# Side-chain swaps in a minibinder against an FeS cluster biogenesis protein

The target was a bacterial FeS cluster biogenesis domain-containing protein, and the binder was a helical minibinder of 78 residues.

Target sequence: MFGLTSKEVQITPEALDYLQKQVLEVDDAIGIKLMILTGKGCSGNEYDMKPLTSENITNNDDVIEYEGKLKLIIPKKDGLRFFGTKIDYITDNLGSSRIVIVNPNETARCGCGESISF

Starting binder sequence: SEEEEEEEDLEEDLDILRKIVNRLKKENDDEETRIQKRRLREFIMELLNKVRNMRNPRRGERIRRRVKFIMRILEEIN

Structure prediction before any mutation:
């Protein structure tokens, strides 16, 4: 099956650096798993990002590599939903920084911004 | 069964794929949009090839019709 590449799921240099550091802080982590959790929030879905070790990769996952610096692991069932997504790392006026997922395939987010629909 | 689960995943992918193609139909024709259309066309061609190899030919033909419909939509946005 044709899988997504770094061209379809883009990560900014700032986000890449941040995520790489997150992986390095976890023993035996090989990358970041990005997935969609169902049954959550007012809109029913949420994104989840966490470091992942190699033993937790399954045959139902795709791996996207970014410049040899980061592996992004996405369950095959979620992959097409991320088509055209850009992952950024932003810093607000108060100096707080966070990962932002800009996904053009979302149809709605709830007013709190925590849950999404497709 | 494993075959039924794979077919359900494929049907869900087709629903999402149709939504993506409809979105691209509405977007401006810039370089990023053209690249995404090309990648979707490649993805759709791989799906057609996979459907041709399905064990159940009636399900394969139904799914192939859905894939061809999505391809037709994608090509109309040129």

The target's site combined a hydrophobic patch, made of helical Leu80 and the loop residues Phe2 and Phe83, with polar residues including Glu8, Arg81 and Asn105. The binder engaged it through helices 1 and 2. All structures and effects described here came from computation, not from experiment. Each variant was compared with the reference, the best design up to that point.

1. E46W, in helix 2, left computed binding essentially unchanged. Binder Glu46 had rested against target Phe2 and hydrogen-bonded to its backbone. Tryptophan gave up that bond but lay against both Met1 and Phe2 of the target, so added nonpolar contact may have offset the loss. The starting design remained the reference.

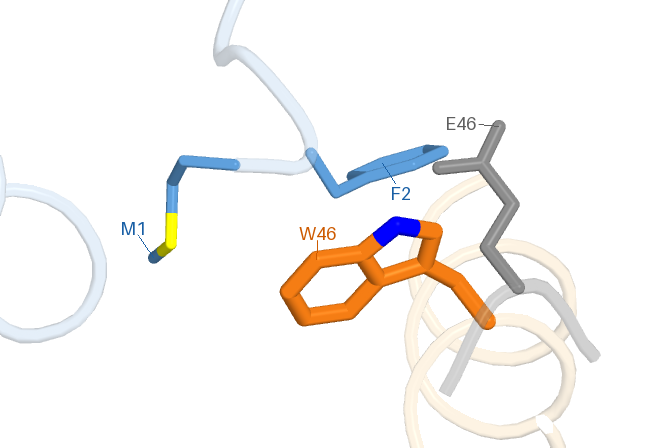
E46W beside target Met1 and Phe2, with the old side chain gray, the new one orange and target residues blue. Only one of the repeated predictions is pictured each time, with dashes for its possible hydrogen bonds; only those that persist from model to model count as bonds in the text.

2. With F43I, also in helix 2, predicted affinity rose. Binder Phe43 had touched target Phe2 and Leu80, and isoleucine kept both while also reaching Phe83. The smaller, branched side chain probably fitted more neatly among these hydrophobic residues. This variant became the reference.

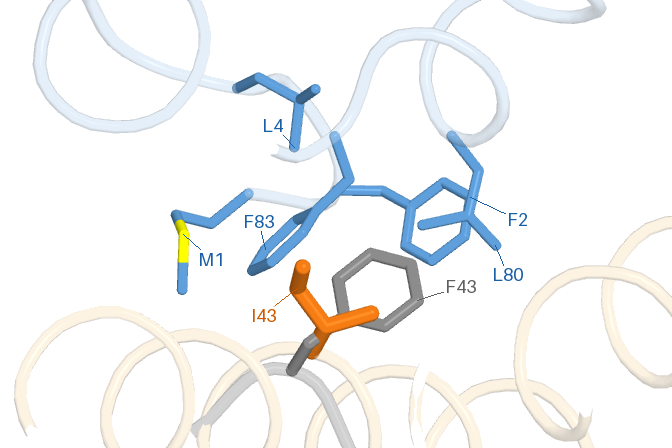
F43I among target Phe2, Leu80 and Phe83.

3. I16V, in helix 1, made no appreciable difference to predicted affinity and was not kept. Although one carbon smaller, valine still met target Leu80 and Arg81. Binder Leu17 lost its contact with Leu80, apparently at little cost.

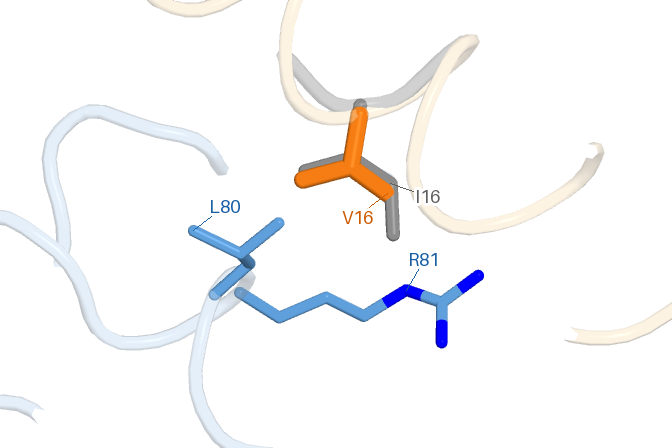
I16V beside target Leu80 and Arg81.

4. D13F+Q36T+E46S+E61R sent computed binding sharply down. In helix 1, binder residue 13 traded target Leu80 for Phe2, while the short Ser46 lost the reference's hydrogen bond to the target's Met1 backbone. Binder Thr36 still met target Phe83, and position 61 in helix 3 stayed outside the interface. Binder Lys19 also lost its hydrogen bond to the target's Phe118 backbone, and Ile43 parted from Leu80. No single swap could be blamed.

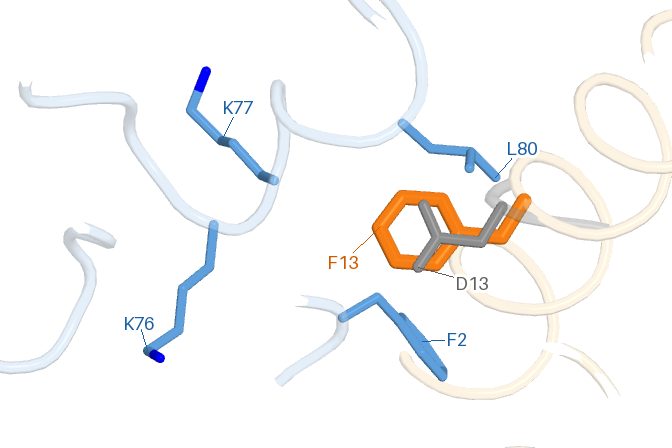
D13F with target Phe2, Lys76, Lys77 and Leu80.

5. Predicted affinity held steady with E46K, which was not adopted. The charge reversal removed this position's contacts with target Met1 and Phe2. Binder Leu47 moved against Phe2, while binder Leu17 and Ile43 came away from target Leu80. The glutamate's hydrogen bond therefore seemed dispensable.

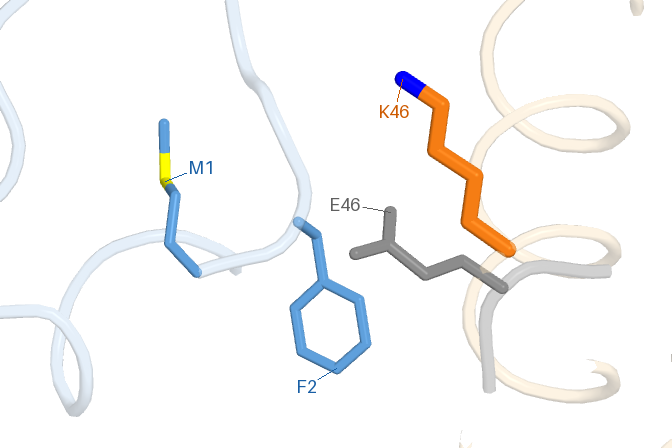
E46K near target Met1 and Phe2.

6. D13F+R23L+E32Y+E46W was predicted to diminish binding greatly. Four charged binder residues became hydrophobic or aromatic, removing the groups behind the Arg23 hydrogen bond to target Asn105, the Glu32 salt bridge to target Lys86 and the Glu46 bond to target Met1. The variant could not be placed reliably on the target, so its new contacts were unknown.

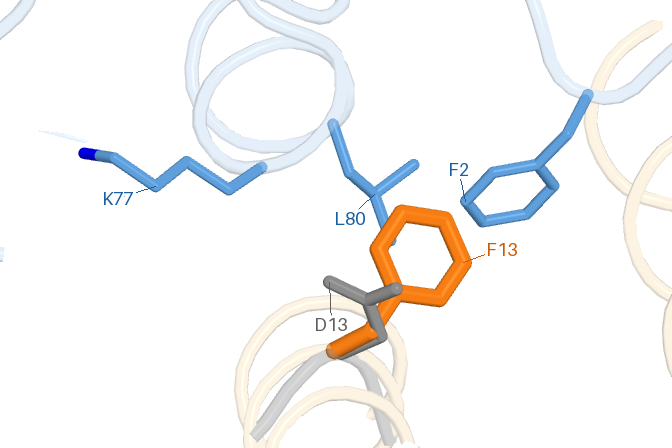
D13F, with the variant laid onto the earlier design's pose, near target Phe2, Lys77 and Leu80.

7. For E12Q+I16F+R39M+L40F, predicted affinity fell. Neutral residues at binder positions 12 and 39 abolished the salt bridges to target Arg81 and Glu8, respectively, although Met39 lay against target Lys7 and Glu8. Binder Phe16 extended to target Asn105 and Phe118, and Phe40 kept the contact with target Phe83. Lost charge pairing may have outweighed the extra packing, but crowding was also possible, since binder Ile43 left target Leu80.

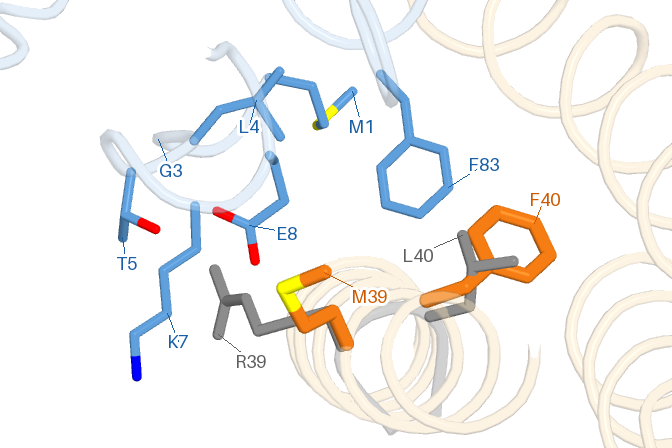
R39M+L40F with target Lys7, Glu8 and Phe83.

8. Under E12Y+E32Q+Q36E+R39A, computed binding went down. The salt bridges to target Arg81, Lys86 and Glu8 all disappeared. Binder Tyr12 still touched Arg81, Ala39 still touched Glu8, and Glu36 stayed on target Phe83, while binder Gln32 hydrogen-bonded to target Gln10 and the Lys7 backbone. These contacts plausibly made poor substitutes for paired charges, though the swaps were not separated.

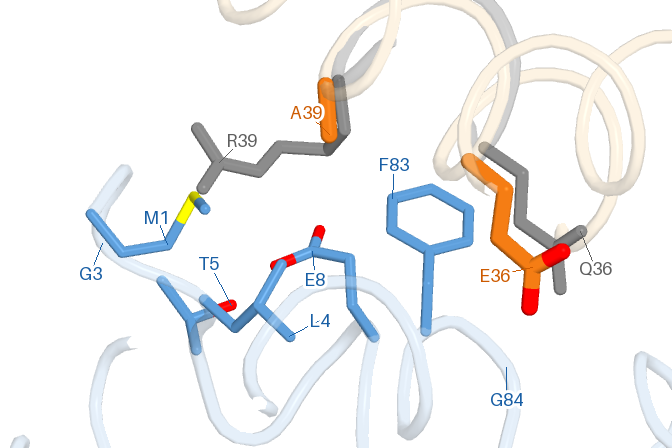
R39A+Q36E with target Glu8, Phe83 and Gly84.

9. D13F alone left predicted affinity about level and was not retained. The ring kept the aspartate's contact with target Leu80 and added Phe2, while binder Leu10 and Leu47 gained target Met1 and Phe2, respectively. In exchange, binder Ile43 lost target Leu80 and Phe83, and binder Lys19 lost its hydrogen bond. This swap alone thus did not account for the large losses in variants 4 and 6.

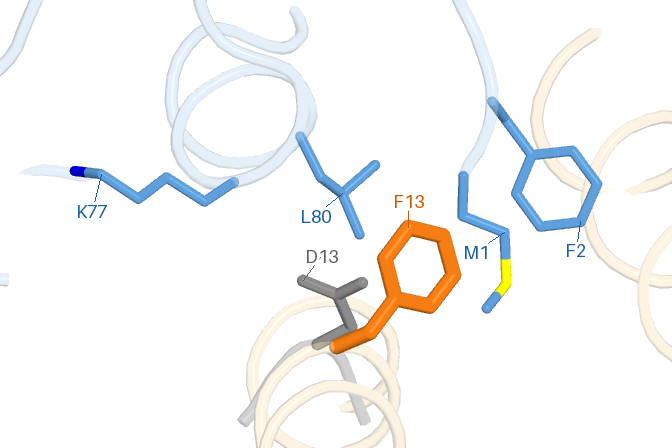
D13F among target Met1, Phe2, Lys77 and Leu80.

10. E12D+I16V+E46S+V67A was predicted to boost binding, and all four swaps entered the reference. Each shortened a binder side chain. Asp12 lost the salt bridge to target Arg81, Val16 stayed on target Leu80 and Arg81, and Ser46 only grazed target Phe2, which binder Leu47 now touched. Position 67 in helix 3 had no lasting target contact before or after. The contacts did not explain the gain.

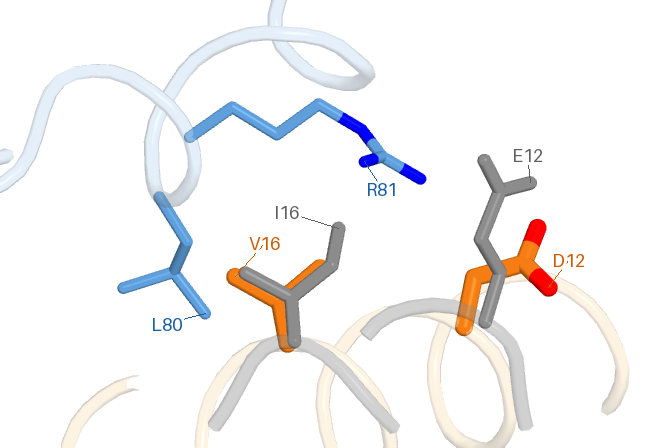
I16V+E12D beside target Leu80 and Arg81.

11. When D13F was repeated on this reference, computed binding went down. Binder Asp13 already touched target Phe2 and Leu80 here, so the ring added only Met1, while binder Ile43 lost Leu80, Leu47 lost Phe2, and Arg39 lost a hydrogen bond to the target's Gly3 backbone. As in variant 9, bulk at this position seemed to disturb helix 2 contacts, now with less compensation.

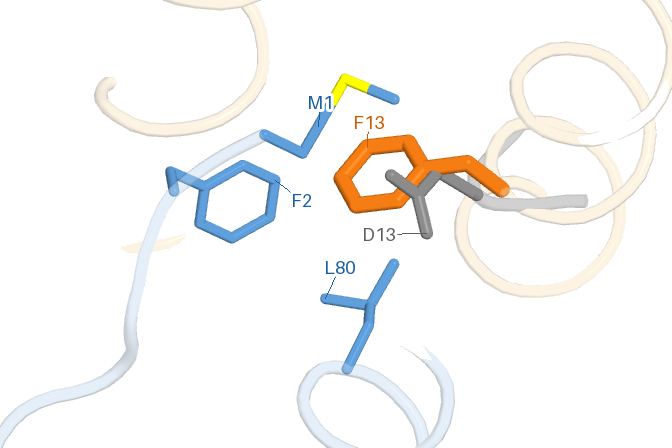
D13F with target Met1, Phe2 and Leu80.

12. E8A+D13N+S46V+K68E produced no clear change in computed binding, and the reference stood. Binder Asn13, similar in size to aspartate, preserved contact with target Phe2 and Leu80, suggesting that size mattered more than charge there. Binder Val46 settled against Phe2 and Asp12 paired with target Arg81, without net benefit. Binder positions 8 and 68 stayed clear of the target.

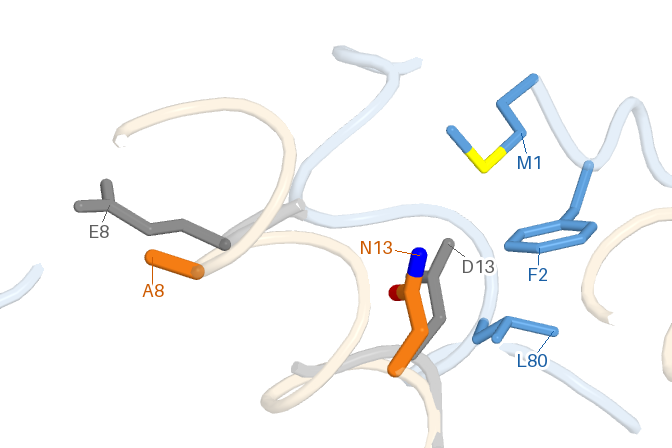
The binder swaps D13N+E8A, with target Met1, Phe2 and Leu80.

13. With R23L alone, in helix 1, predicted affinity fell. Binder Arg23 had lain against target Pro104 and hydrogen-bonded to Asn105, whereas leucine only brushed them. This target loop appeared to favor a long side chain with a polar tip.

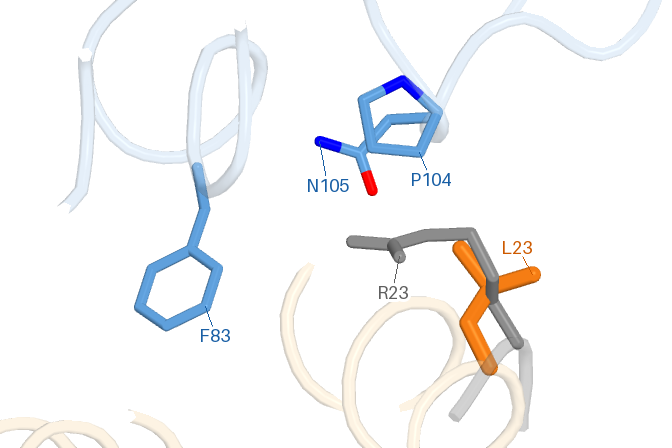
R23L near target Phe83, Pro104 and Asn105.

14. After D9I+L14V+K68R, computed binding went up, and the variant became the reference. In helix 1, binder Asp9 had made no lasting target contact, but isoleucine lay against target Lys77, whose long hydrocarbon stem can accept a nonpolar partner. Binder positions 14 and 68 remained outside the interface, and Leu47 came away from target Phe2. The new contact was a plausible cause, although no variant isolated it.

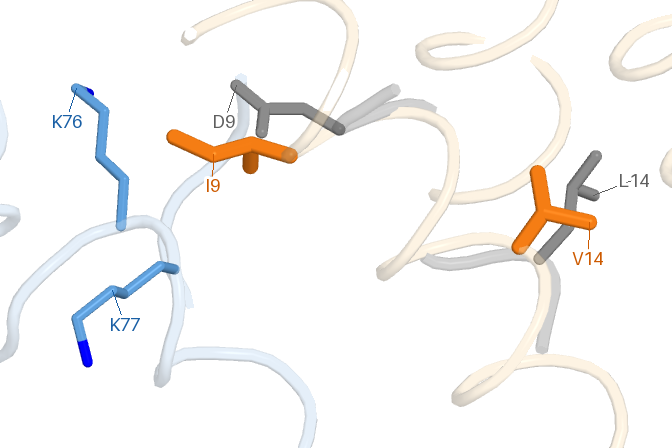
D9I+L14V with target Lys76 and Lys77.

15. V16L+Q36D+L40F+I43F made predicted affinity fall steeply, and the binder shifted on the target. Binder Leu16 kept its partners, but Phe40 spread onto target Leu80, and Phe43 left target Phe2 for Gly3, Leu4 and Gly79. Binder Asp36 scarcely reached target Phe83, and Ile20 moved off that ring to target Leu80 and Asn105. The enlarged side chains probably overfilled the interface together, and a new salt bridge from binder Asp13 to target Arg81 did not compensate.

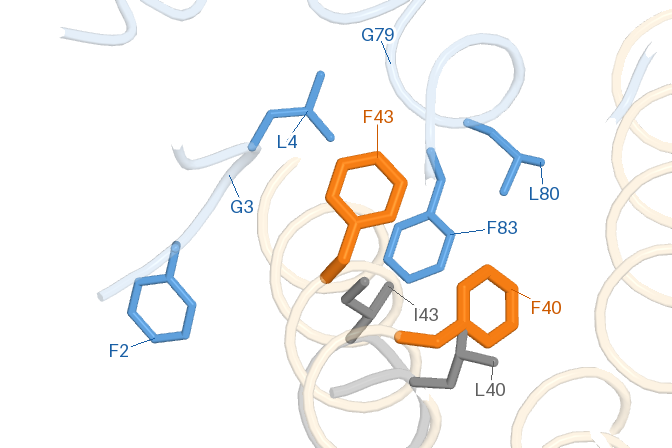
I43F+L40F among target Phe2, Gly3, Leu4, Gly79, Leu80 and Phe83.

16. I9T+D13F+K19R+N49M was predicted to diminish binding severely. The smaller, polar Thr9 of the binder lost target Lys77, which binder Phe13 now touched along with target Phe2 and Leu80. Binder Leu47 regained Phe2, position 19 still only skimmed target Phe118, and position 49 stayed out of contact. Losing the isoleucine may have compounded the cost of a ring at position 13, but their shares were unresolved.

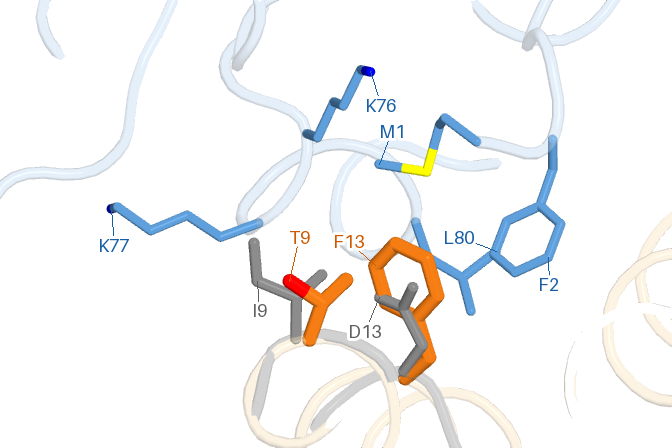
D13F+I9T with target Phe2, Lys76, Lys77 and Leu80.

The best design overall was variant 14, which carried D9I+E12D+L14V+I16V+F43I+E46S+V67A+K68R. Its predicted affinity was far above that of the starting design, and its interface was modelled with confidence.

Final binder sequence: SEEEEEEEILEDDVDVLRKIVNRLKKENDDEETRIQKRRLREIIMSLLNKVRNMRNPRRGERIRRRARFIMRILEEIN

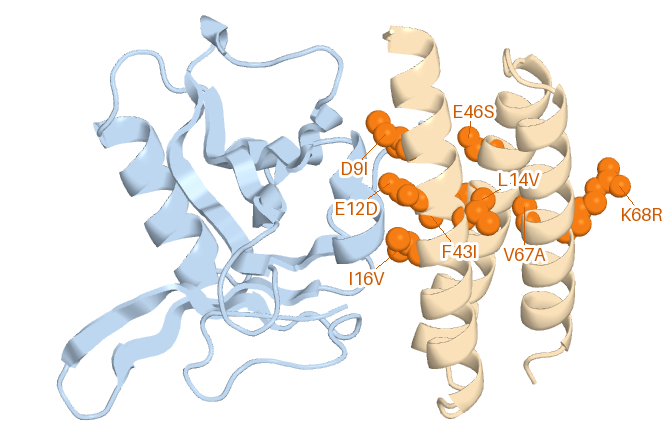
The final complex, with the target pale blue, the binder pale orange and side chains that differ from the start as orange spheres.

Overall, the predictions favored aliphatic side chains of moderate size over the target's hydrophobic patch. Binder Ile43 spanned target Phe2, Leu80 and Phe83 and gave the only gain traced to a single swap. Binder Val16 and Leu17 covered Leu80, while binder Ile20, Leu40 and the polar Gln36 covered Phe83. Around this patch, the predictions favored binder Arg23 against target Pro104 and Asn105. On the weaker evidence of combined swaps, they also favored binder Arg39 paired with target Glu8 and a nonpolar residue at position 9 against target Lys77.

Binder position 13 was best kept small, as aspartate or asparagine, whereas position 46 tolerated varied side chains and the salt bridge from position 12 was dispensable. The predictions argued against phenylalanine at position 13, against enlarging several of positions 16, 40 and 43 together, and against exchanging the interface arginines for nonpolar residues.